# A helical minibinder against a Frankia recombinase domain

A histidine sat in the middle of this binding site, a polar ring on a helix that otherwise offered mostly alanines and other aliphatic side chains. The target was a resolvase/invertase-type recombinase catalytic domain-containing protein from Frankia, and the binder was a 72-residue miniprotein. All structures and binding effects described here were computed, and none was measured.

Target sequence: MTTARSAAFGYIAVQHADEAEIEQFHDELMAYAKDHTLAIVEIYVDRRIIPGSLLRPGLDILISSLKEYDSARVLVPTADHLSPADSVRTAILAHLTALRAVVVVTA

Starting binder: SEEEKKELREEIKEVYEEILKVLKREKDKDKRDGLKNIIADIFRAAIEGDEEIAKYMLKVMREIENFLKENN

That histidine, the target's His95, was surrounded by Val60, Glu63 and Ile64 of the binder's third helix. Toward one end of that helix, Glu52 and Tyr56 met the target's Leu54 loop; toward the other, Phe67 reached the target's Lys67, Leu99 and Arg100. The binder's second helix laid Leu35, Ile38 and Ile42 along the target's Ala94, Thr97 and Ala98. A script chose the substitutions, all in the binder, and each mutant was built on the running best and compared with it.

## The alanine face and the flanks of His95

The first mutant, Leu35Tyr with Ile38Trp, ranked far worse. Leu35 had rested on the target's Ala98, and Ile38 on Ala94 and Thr97. The mutant could not be placed reliably on the target, so its contacts were unknown. Alanines leave a neighboring helix little depth to fill, and two large rings may have held the surfaces apart.

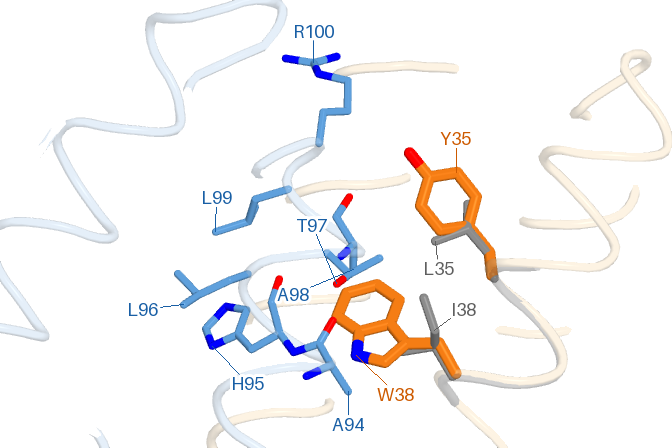
Leu35Tyr and Ile38Trp laid onto the earlier pose near target Ala94, Thr97 and Ala98, with old side chains in gray, new ones in orange and target residues in blue. In every panel, a dashed line is a polar contact in that particular model; the text counts only contacts that most of the models share.

Glu63Tyr with Phe67Leu was strongly disfavored by the calculation. Glu63 had lain against the target's His95, and Phe67 had spanned Lys67, Leu99 and Arg100. No dependable complex emerged. Losing the acid beside a lysine could have mattered, as could shrinking a broad ring to leucine.

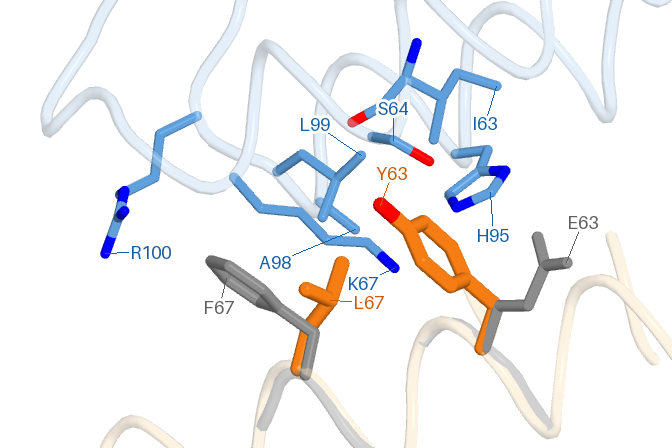
Glu63Tyr and Phe67Leu laid onto the earlier pose near target Lys67, His95, Leu99 and Arg100.

Together, Ile38Arg, Tyr56Gln, Lys59Met and Ile64Leu were predicted to be very damaging, and left the binding mode uncertain. Ile38 had covered the target's Ala94 and Thr97, Tyr56 its Leu54 and Val88, and Ile64 its His95 and Ala98, while Lys59 only grazed Asp60. Putting arginine and glutamine on largely nonpolar patches was a plausible cost, though no substitution was isolated.

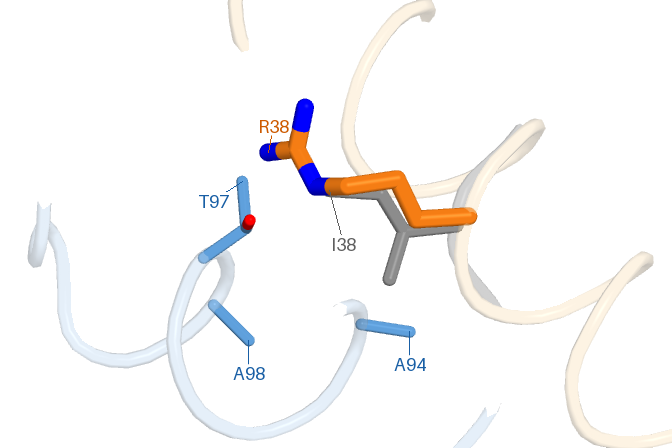
Ile38Arg near target Ala94, Thr97 and Ala98.

The combination of Leu35Tyr, Ile42Val, Glu63Lys and Ile64Leu ranked worse. The original side chains had contacted the target's Ala94, His95 and Ala98, and the mutant had no trustworthy placement to compare. A lysine at 63 might have been repelled by the target's Lys67, but the other three substitutions could also have contributed.

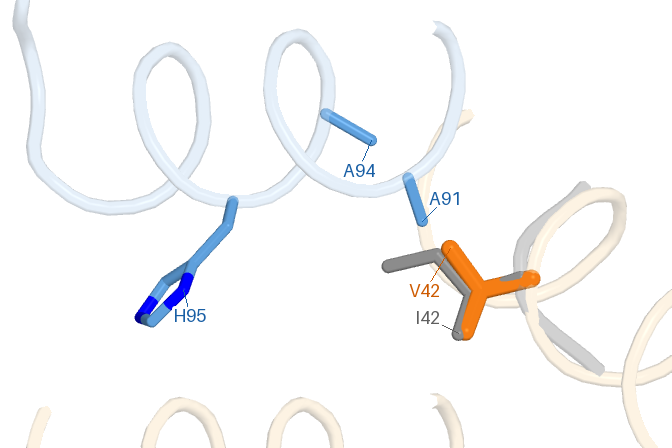
Ile42Val laid onto the earlier pose near target Ala91, Ala94 and His95.

Ile53Phe with Val60Gln was predicted to destabilize the complex severely. Ile53 had only skimmed the target's Leu54 and Val88, whereas Val60 sat directly against His95. With no reliable model, the explanation remained a guess: the ring may have crowded the interface, or glutamine may have buried an amide without a partner.

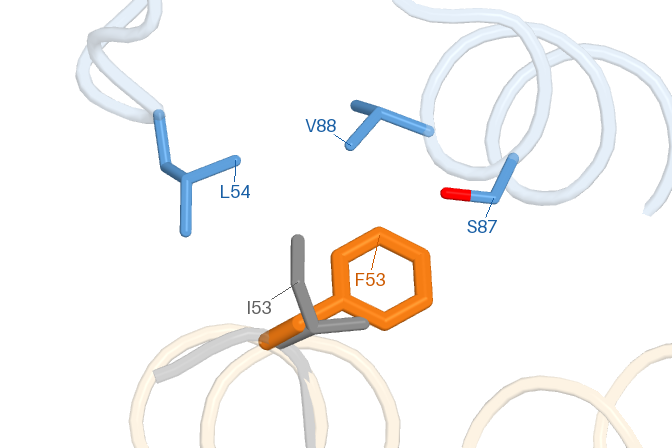
Ile53Phe laid onto the earlier pose near target Leu54, Ser87 and Val88.

The calculation disfavored Glu52Val with Phe67Tyr. These positions lay at opposite ends of the interface, Glu52 on the target's Leu54 and Phe67 among Lys67, Leu99 and Arg100. The mutant's placement was again unresolved. Tyrosine adds only a hydroxyl, but valine shortens the side chain and suits a helix less well, so either might have been responsible.

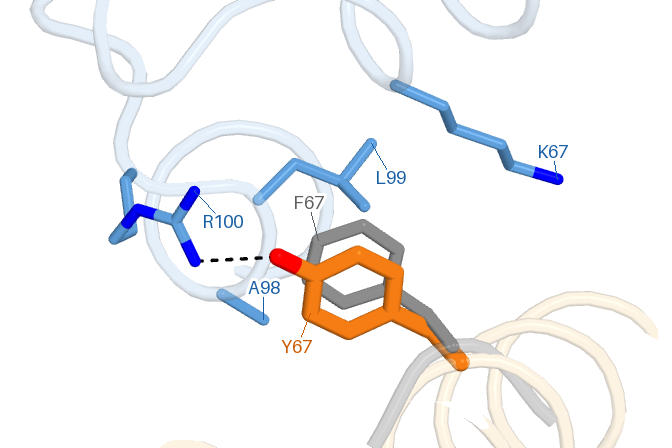
Phe67Tyr near target Lys67, Ala98, Leu99 and Arg100.

A mutant carrying Ile38Leu, Ile42Met, Glu52Asp and Ile64Ala ranked much worse. The three isoleucines had together covered the target from Ala94 to Ala98, and Glu52 had reached Leu54. No credible arrangement was found. Most of these substitutions looked conservative, yet they reshaped several contacts at once, and alanine at 64 probably left a gap beside His95.

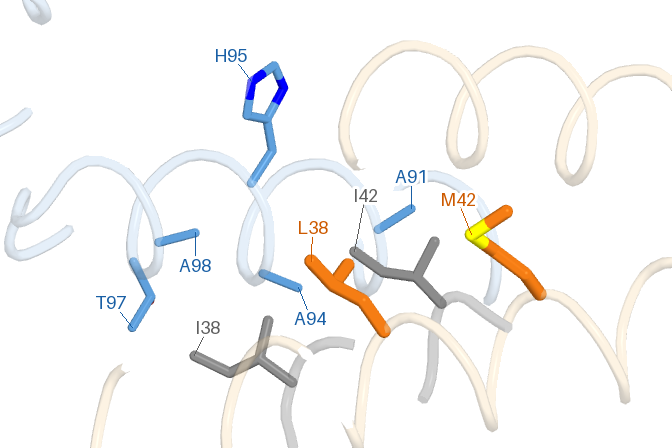
Ile38Leu and Ile42Met laid onto the earlier pose near target Ala91, Ala94, Thr97 and Ala98.

## The Leu54 patch and the Lys67 edge

Tyr56Leu with Glu63Asp was predicted to be tolerated, ranking about level with the starting design, which remained the running best. Asp63 kept its contact with the target's His95, added a hydrogen bond to it and formed a salt bridge with Lys67. Leu56 still touched Leu54 but no longer reached Val88. Elsewhere, the binder's Ile53 settled onto Val88 and Glu52 left Leu54. Polar gains may have offset lost packing.

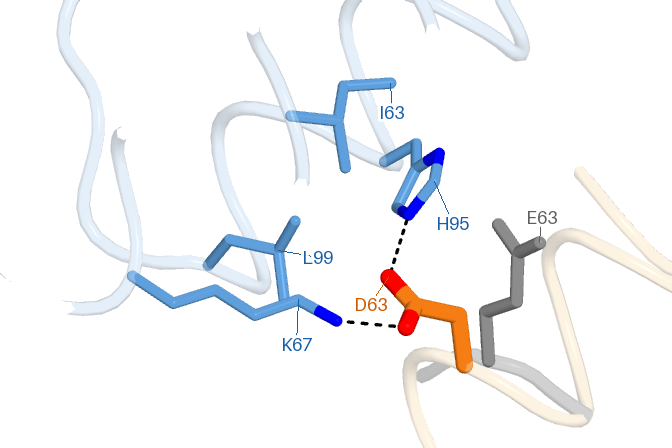
Glu63Asp near target Ile63, Lys67, His95 and Leu99.

Ile42Val with Tyr56Phe ranked far better and became the running best. Val42 lay on the target's Ala91, where isoleucine had met Ala94, and Phe56 kept the ring's contacts with Leu54 and Val88. The binder's Leu35 also gained Thr97, Val60 gained Ala91 and Ile64 gained Ala94. Removing a methyl group and a hydroxyl apparently let the helices seat more closely, although the credit could not be divided. Ile42Val had earlier appeared in a disfavored mutant, a reminder that a group's result need not apply to each member.

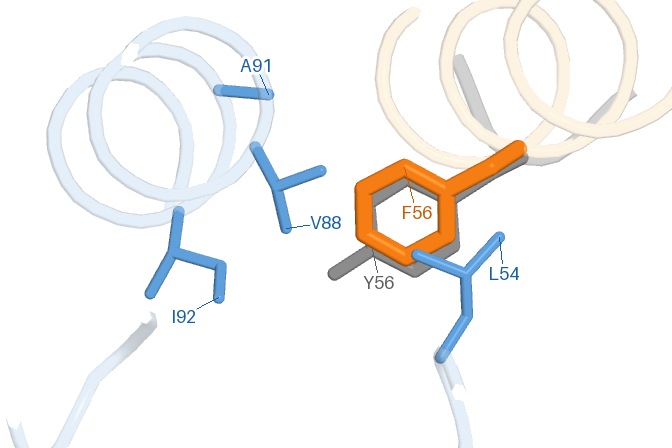
Tyr56Phe near target Leu54, Val88, Ala91 and Ile92.

From this new base, Ile38Phe, Glu52Met, Phe56Leu and Glu63Ala were heavily disfavored. The outgoing residues had contacted the target's Ala94, Leu54, Val88 and His95, and no convincing complex formed without them. Leucine at 56 had been tolerated in other company, which cast some suspicion on the rest, including another bulky ring over Ala94.

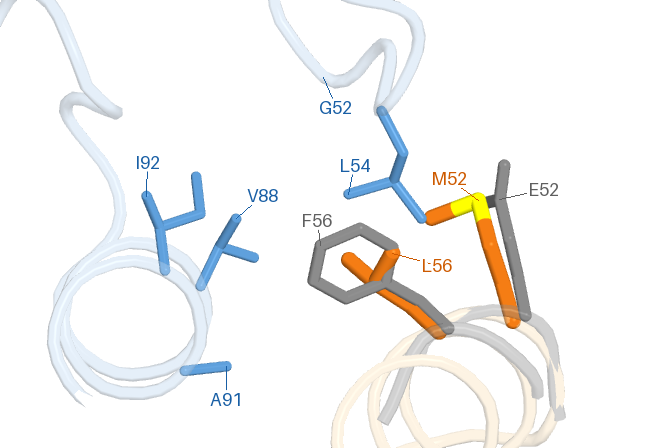
Phe56Leu and Glu52Met laid onto the earlier pose near target Gly52, Leu54, Val88 and Ile92.

Val42Arg with Ala45Gln was predicted to be highly damaging. Val42 had fitted against the target's Ala91, with Ala45 just brushing Ser87. The mutant's position was indeterminate, but long polar side chains seemed a poor match for a place where the helices ran so close.

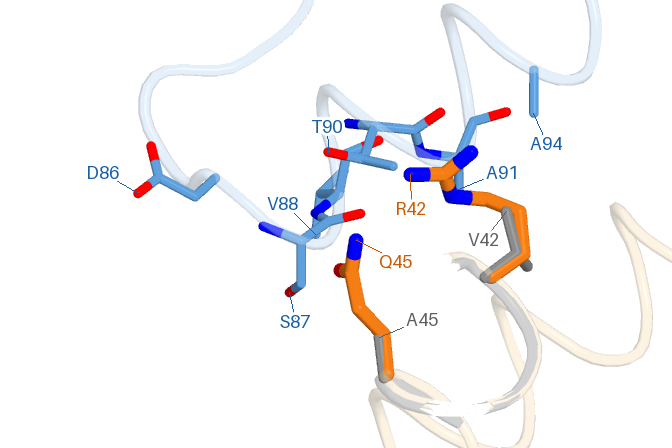
Val42Arg and Ala45Gln laid onto the earlier pose near target Ser87, Thr90, Ala91 and Ala94.

Phe56Leu with Phe67Gly ranked far below the running best and gave no reliable placement. Phe56 had covered the target's Leu54 and Val88, while Phe67 by then touched Lys67, Ala98, Leu99 and Arg100. Glycine removes that whole side chain and tends to loosen a helix, making it the likelier culprit.

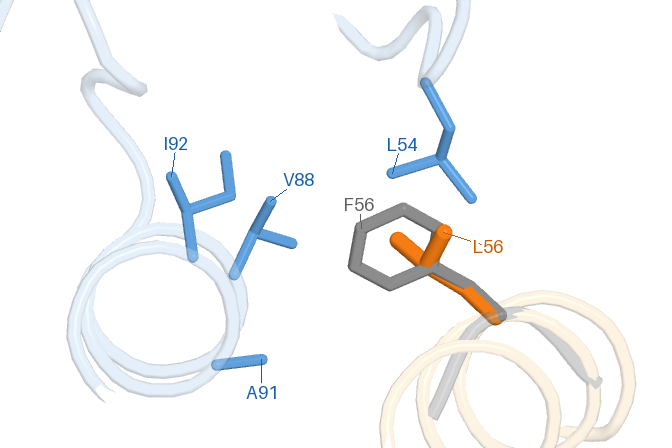
Phe56Leu laid onto the earlier pose near target Leu54, Val88, Ala91 and Ile92.

Lys36Met with Glu63Asp was predicted to stabilize the complex, and both were carried forward. Position 36 made no lasting target contact before or after. Asp63 again added a salt bridge to the target's Lys67 and a hydrogen bond to His95, suggesting that the shorter acid placed its carboxylate better than glutamate had. The binder's Lys59 also paired with the target's Asp60, while Val60 lost Ala91 and Ile64 lost Ala94. The contacts pointed to Asp63, without excluding an indirect effect of Met36.

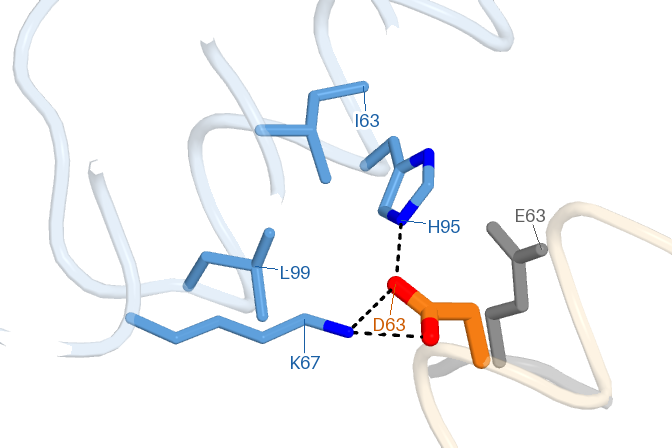
Glu63Asp near target Lys67 and His95, with Ile63 and Leu99 alongside.

## Around Ala91 and Ser87

Asp41Asn with Val60Ile left the ranking essentially unchanged and was not kept. The longer Ile60 reached the target's Ala91 as well as His95. However, Asn41 gave up the aspartate's faint contact with Thr90, and the binder's Met57 slipped off Ser87, so the extra packing brought no evident net benefit.

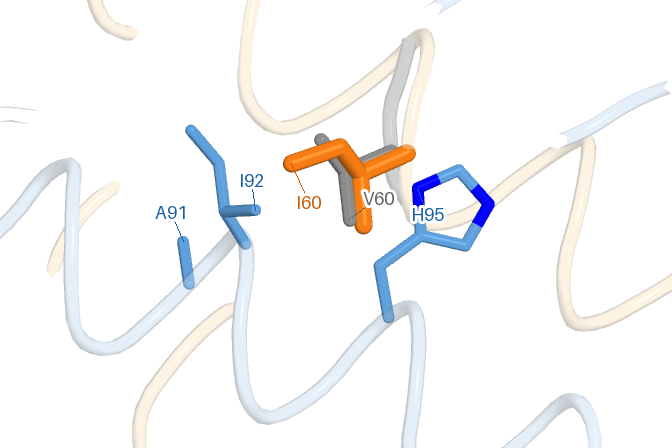
Val60Ile near target Ala91, Ile92 and His95.

The calculation strongly disfavored Glu52Arg with Val60Pro. Arg52 traded contact with the target's Leu54 for a hydrogen bond to the backbone of Gly52, and Pro60 still touched His95. Those contacts hardly explained so large a drop. Proline lacks the amide hydrogen that a helix needs, and it may have strained the binder's main contact helix.

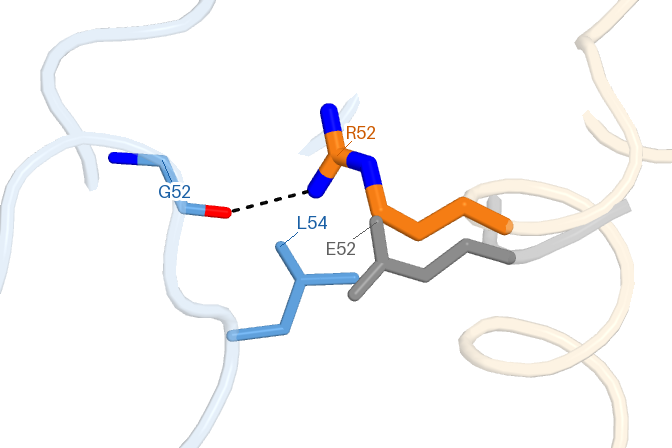
Glu52Arg near target Gly52 and Leu54.

Glu4Ile, Asp41Asn, Gly49Glu and Val60Ile were together predicted to be advantageous, and all four entered the running best. Glu49, in a binder loop where glycine had made no stable contact, lay against the target's Ser87 and hydrogen-bonded to it. Ile60 now met Ala91, Ile92 and His95. Asn41 only grazed Thr90, and Ile4 stayed off the interface. The binder's Val42 gained Thr90, while Ile53 lost Leu54 and Lys59 lost its salt bridge to Asp60.

Because Asp41Asn and Val60Ile had been neutral as a pair, the gain probably depended on the other two substitutions. Glu49 was the more natural candidate, its carboxylate being a good partner for a serine hydroxyl.

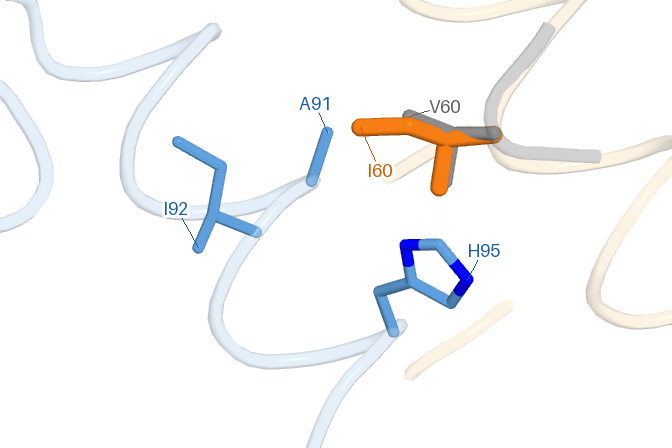
Val60Ile beside target Ala91, Ile92 and His95.

## The margins and the Thr97 side

Gly34Ala with Ile53Val ranked about the same and was not adopted. Neither residue at 34 engaged the target, and Val53 skimmed the target's Leu54, Ser87 and Val88 just as isoleucine had. Small changes at such marginal positions seemed to matter little.

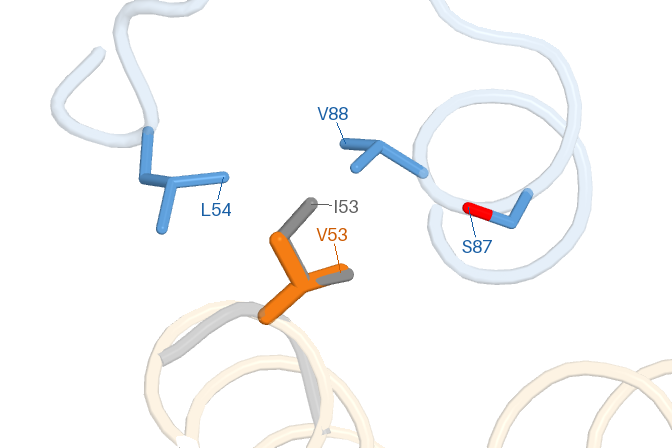
Ile53Val near target Leu54, Ser87 and Val88.

Lys31Asn with Leu35Val was predicted to destabilize the complex. Position 31 had no persistent target contact in either form. Leu35 had spanned the target's Thr97 and Ala98, but valine reached only Ala98. Its shorter reach, and perhaps its weaker preference for helices, offered a reasonable explanation.

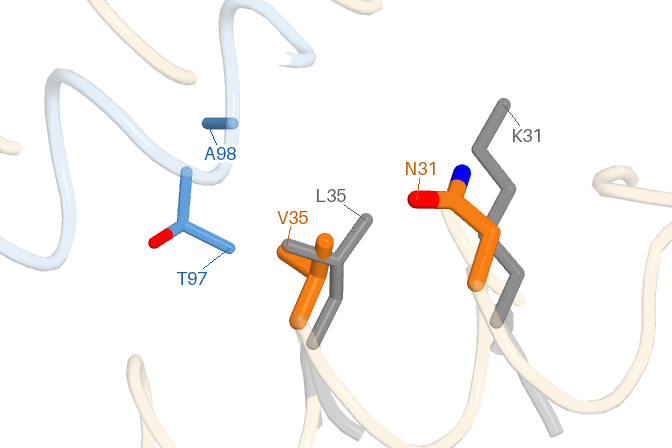
Leu35Val and Lys31Asn, with target Thr97 and Ala98.

Lys31Asn with Ile38Ala was predicted to be tolerated, with no gain to displace the running best. Asn31 again stayed clear of the target. Ala38 kept the target's Ala94 and lost Thr97, while the binder's Ile64 regained Ala94, perhaps compensating. Asp63 lost its salt bridge to Lys67 and its hydrogen bond to His95 without a visible net penalty, so those bonds did not appear indispensable. Since Lys31Asn was shared with the previous mutant, that loss more likely came from Leu35Val.

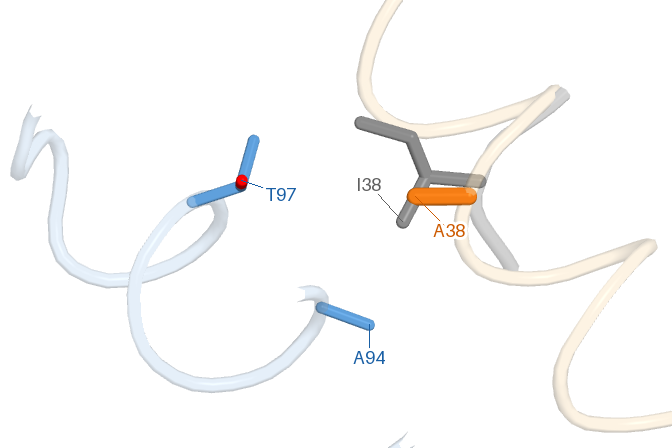
Ile38Ala near target Ala94 and Thr97.

## The whole interface

The best design overall carried Glu4Ile, Lys36Met, Asp41Asn, Ile42Val, Gly49Glu, Tyr56Phe, Val60Ile and Glu63Asp. It ranked far better than the start, and its interface was predicted with confidence.

Final binder: SEEIKKELREEIKEVYEEILKVLKREKDKDKRDGLMNIIANVFRAAIEEDEEIAKFMLKIMRDIENFLKENN

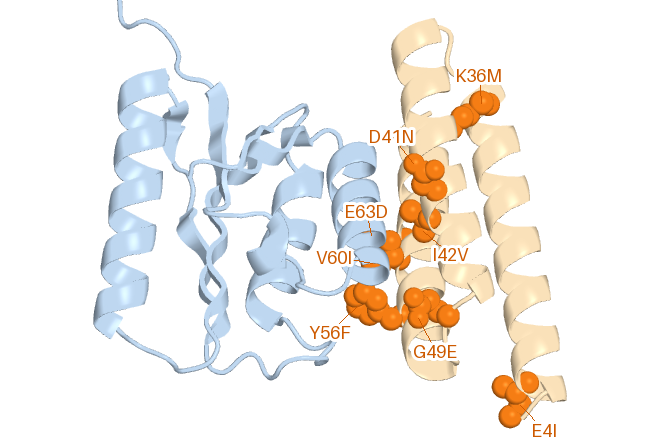
The final complex, with the target in pale blue, the binder in pale orange and side chains that differ from the start as orange spheres.

The predictions favored a close-fitting nonpolar face across the target's alanine-rich helix. On the binder's second helix, that meant leucine at 35 to reach Thr97 and Ala98, isoleucine or alanine at 38 over Ala94, and a compact valine at 42 against Thr90 and Ala91. On the third, Met57, Ile60 and Ile64 covered the target's Ala91, Ile92, His95 and Ala98. A phenylalanine held each end, Phe56 on Leu54, Val88 and Ile92, and Phe67 on Lys67, Ala98, Leu99 and Arg100.

Around that core, the favored designs placed acids: Asp63 beside the target's His95 and Lys67, Glu49 at Ser87, and the original Glu52 against Leu54.

The calculation disfavored mutants with aromatic rings at binder positions 35 or 38, valine at 35, arginine at 38 or 42, glutamine or proline at 60, or a replacement for Phe67 or Ile64. Each came with other substitutions, so these warnings remained inferences. Overall, the predictions favored modest aliphatic side chains over the target's alanines, rings at the two ends and carboxylates at the polar rim.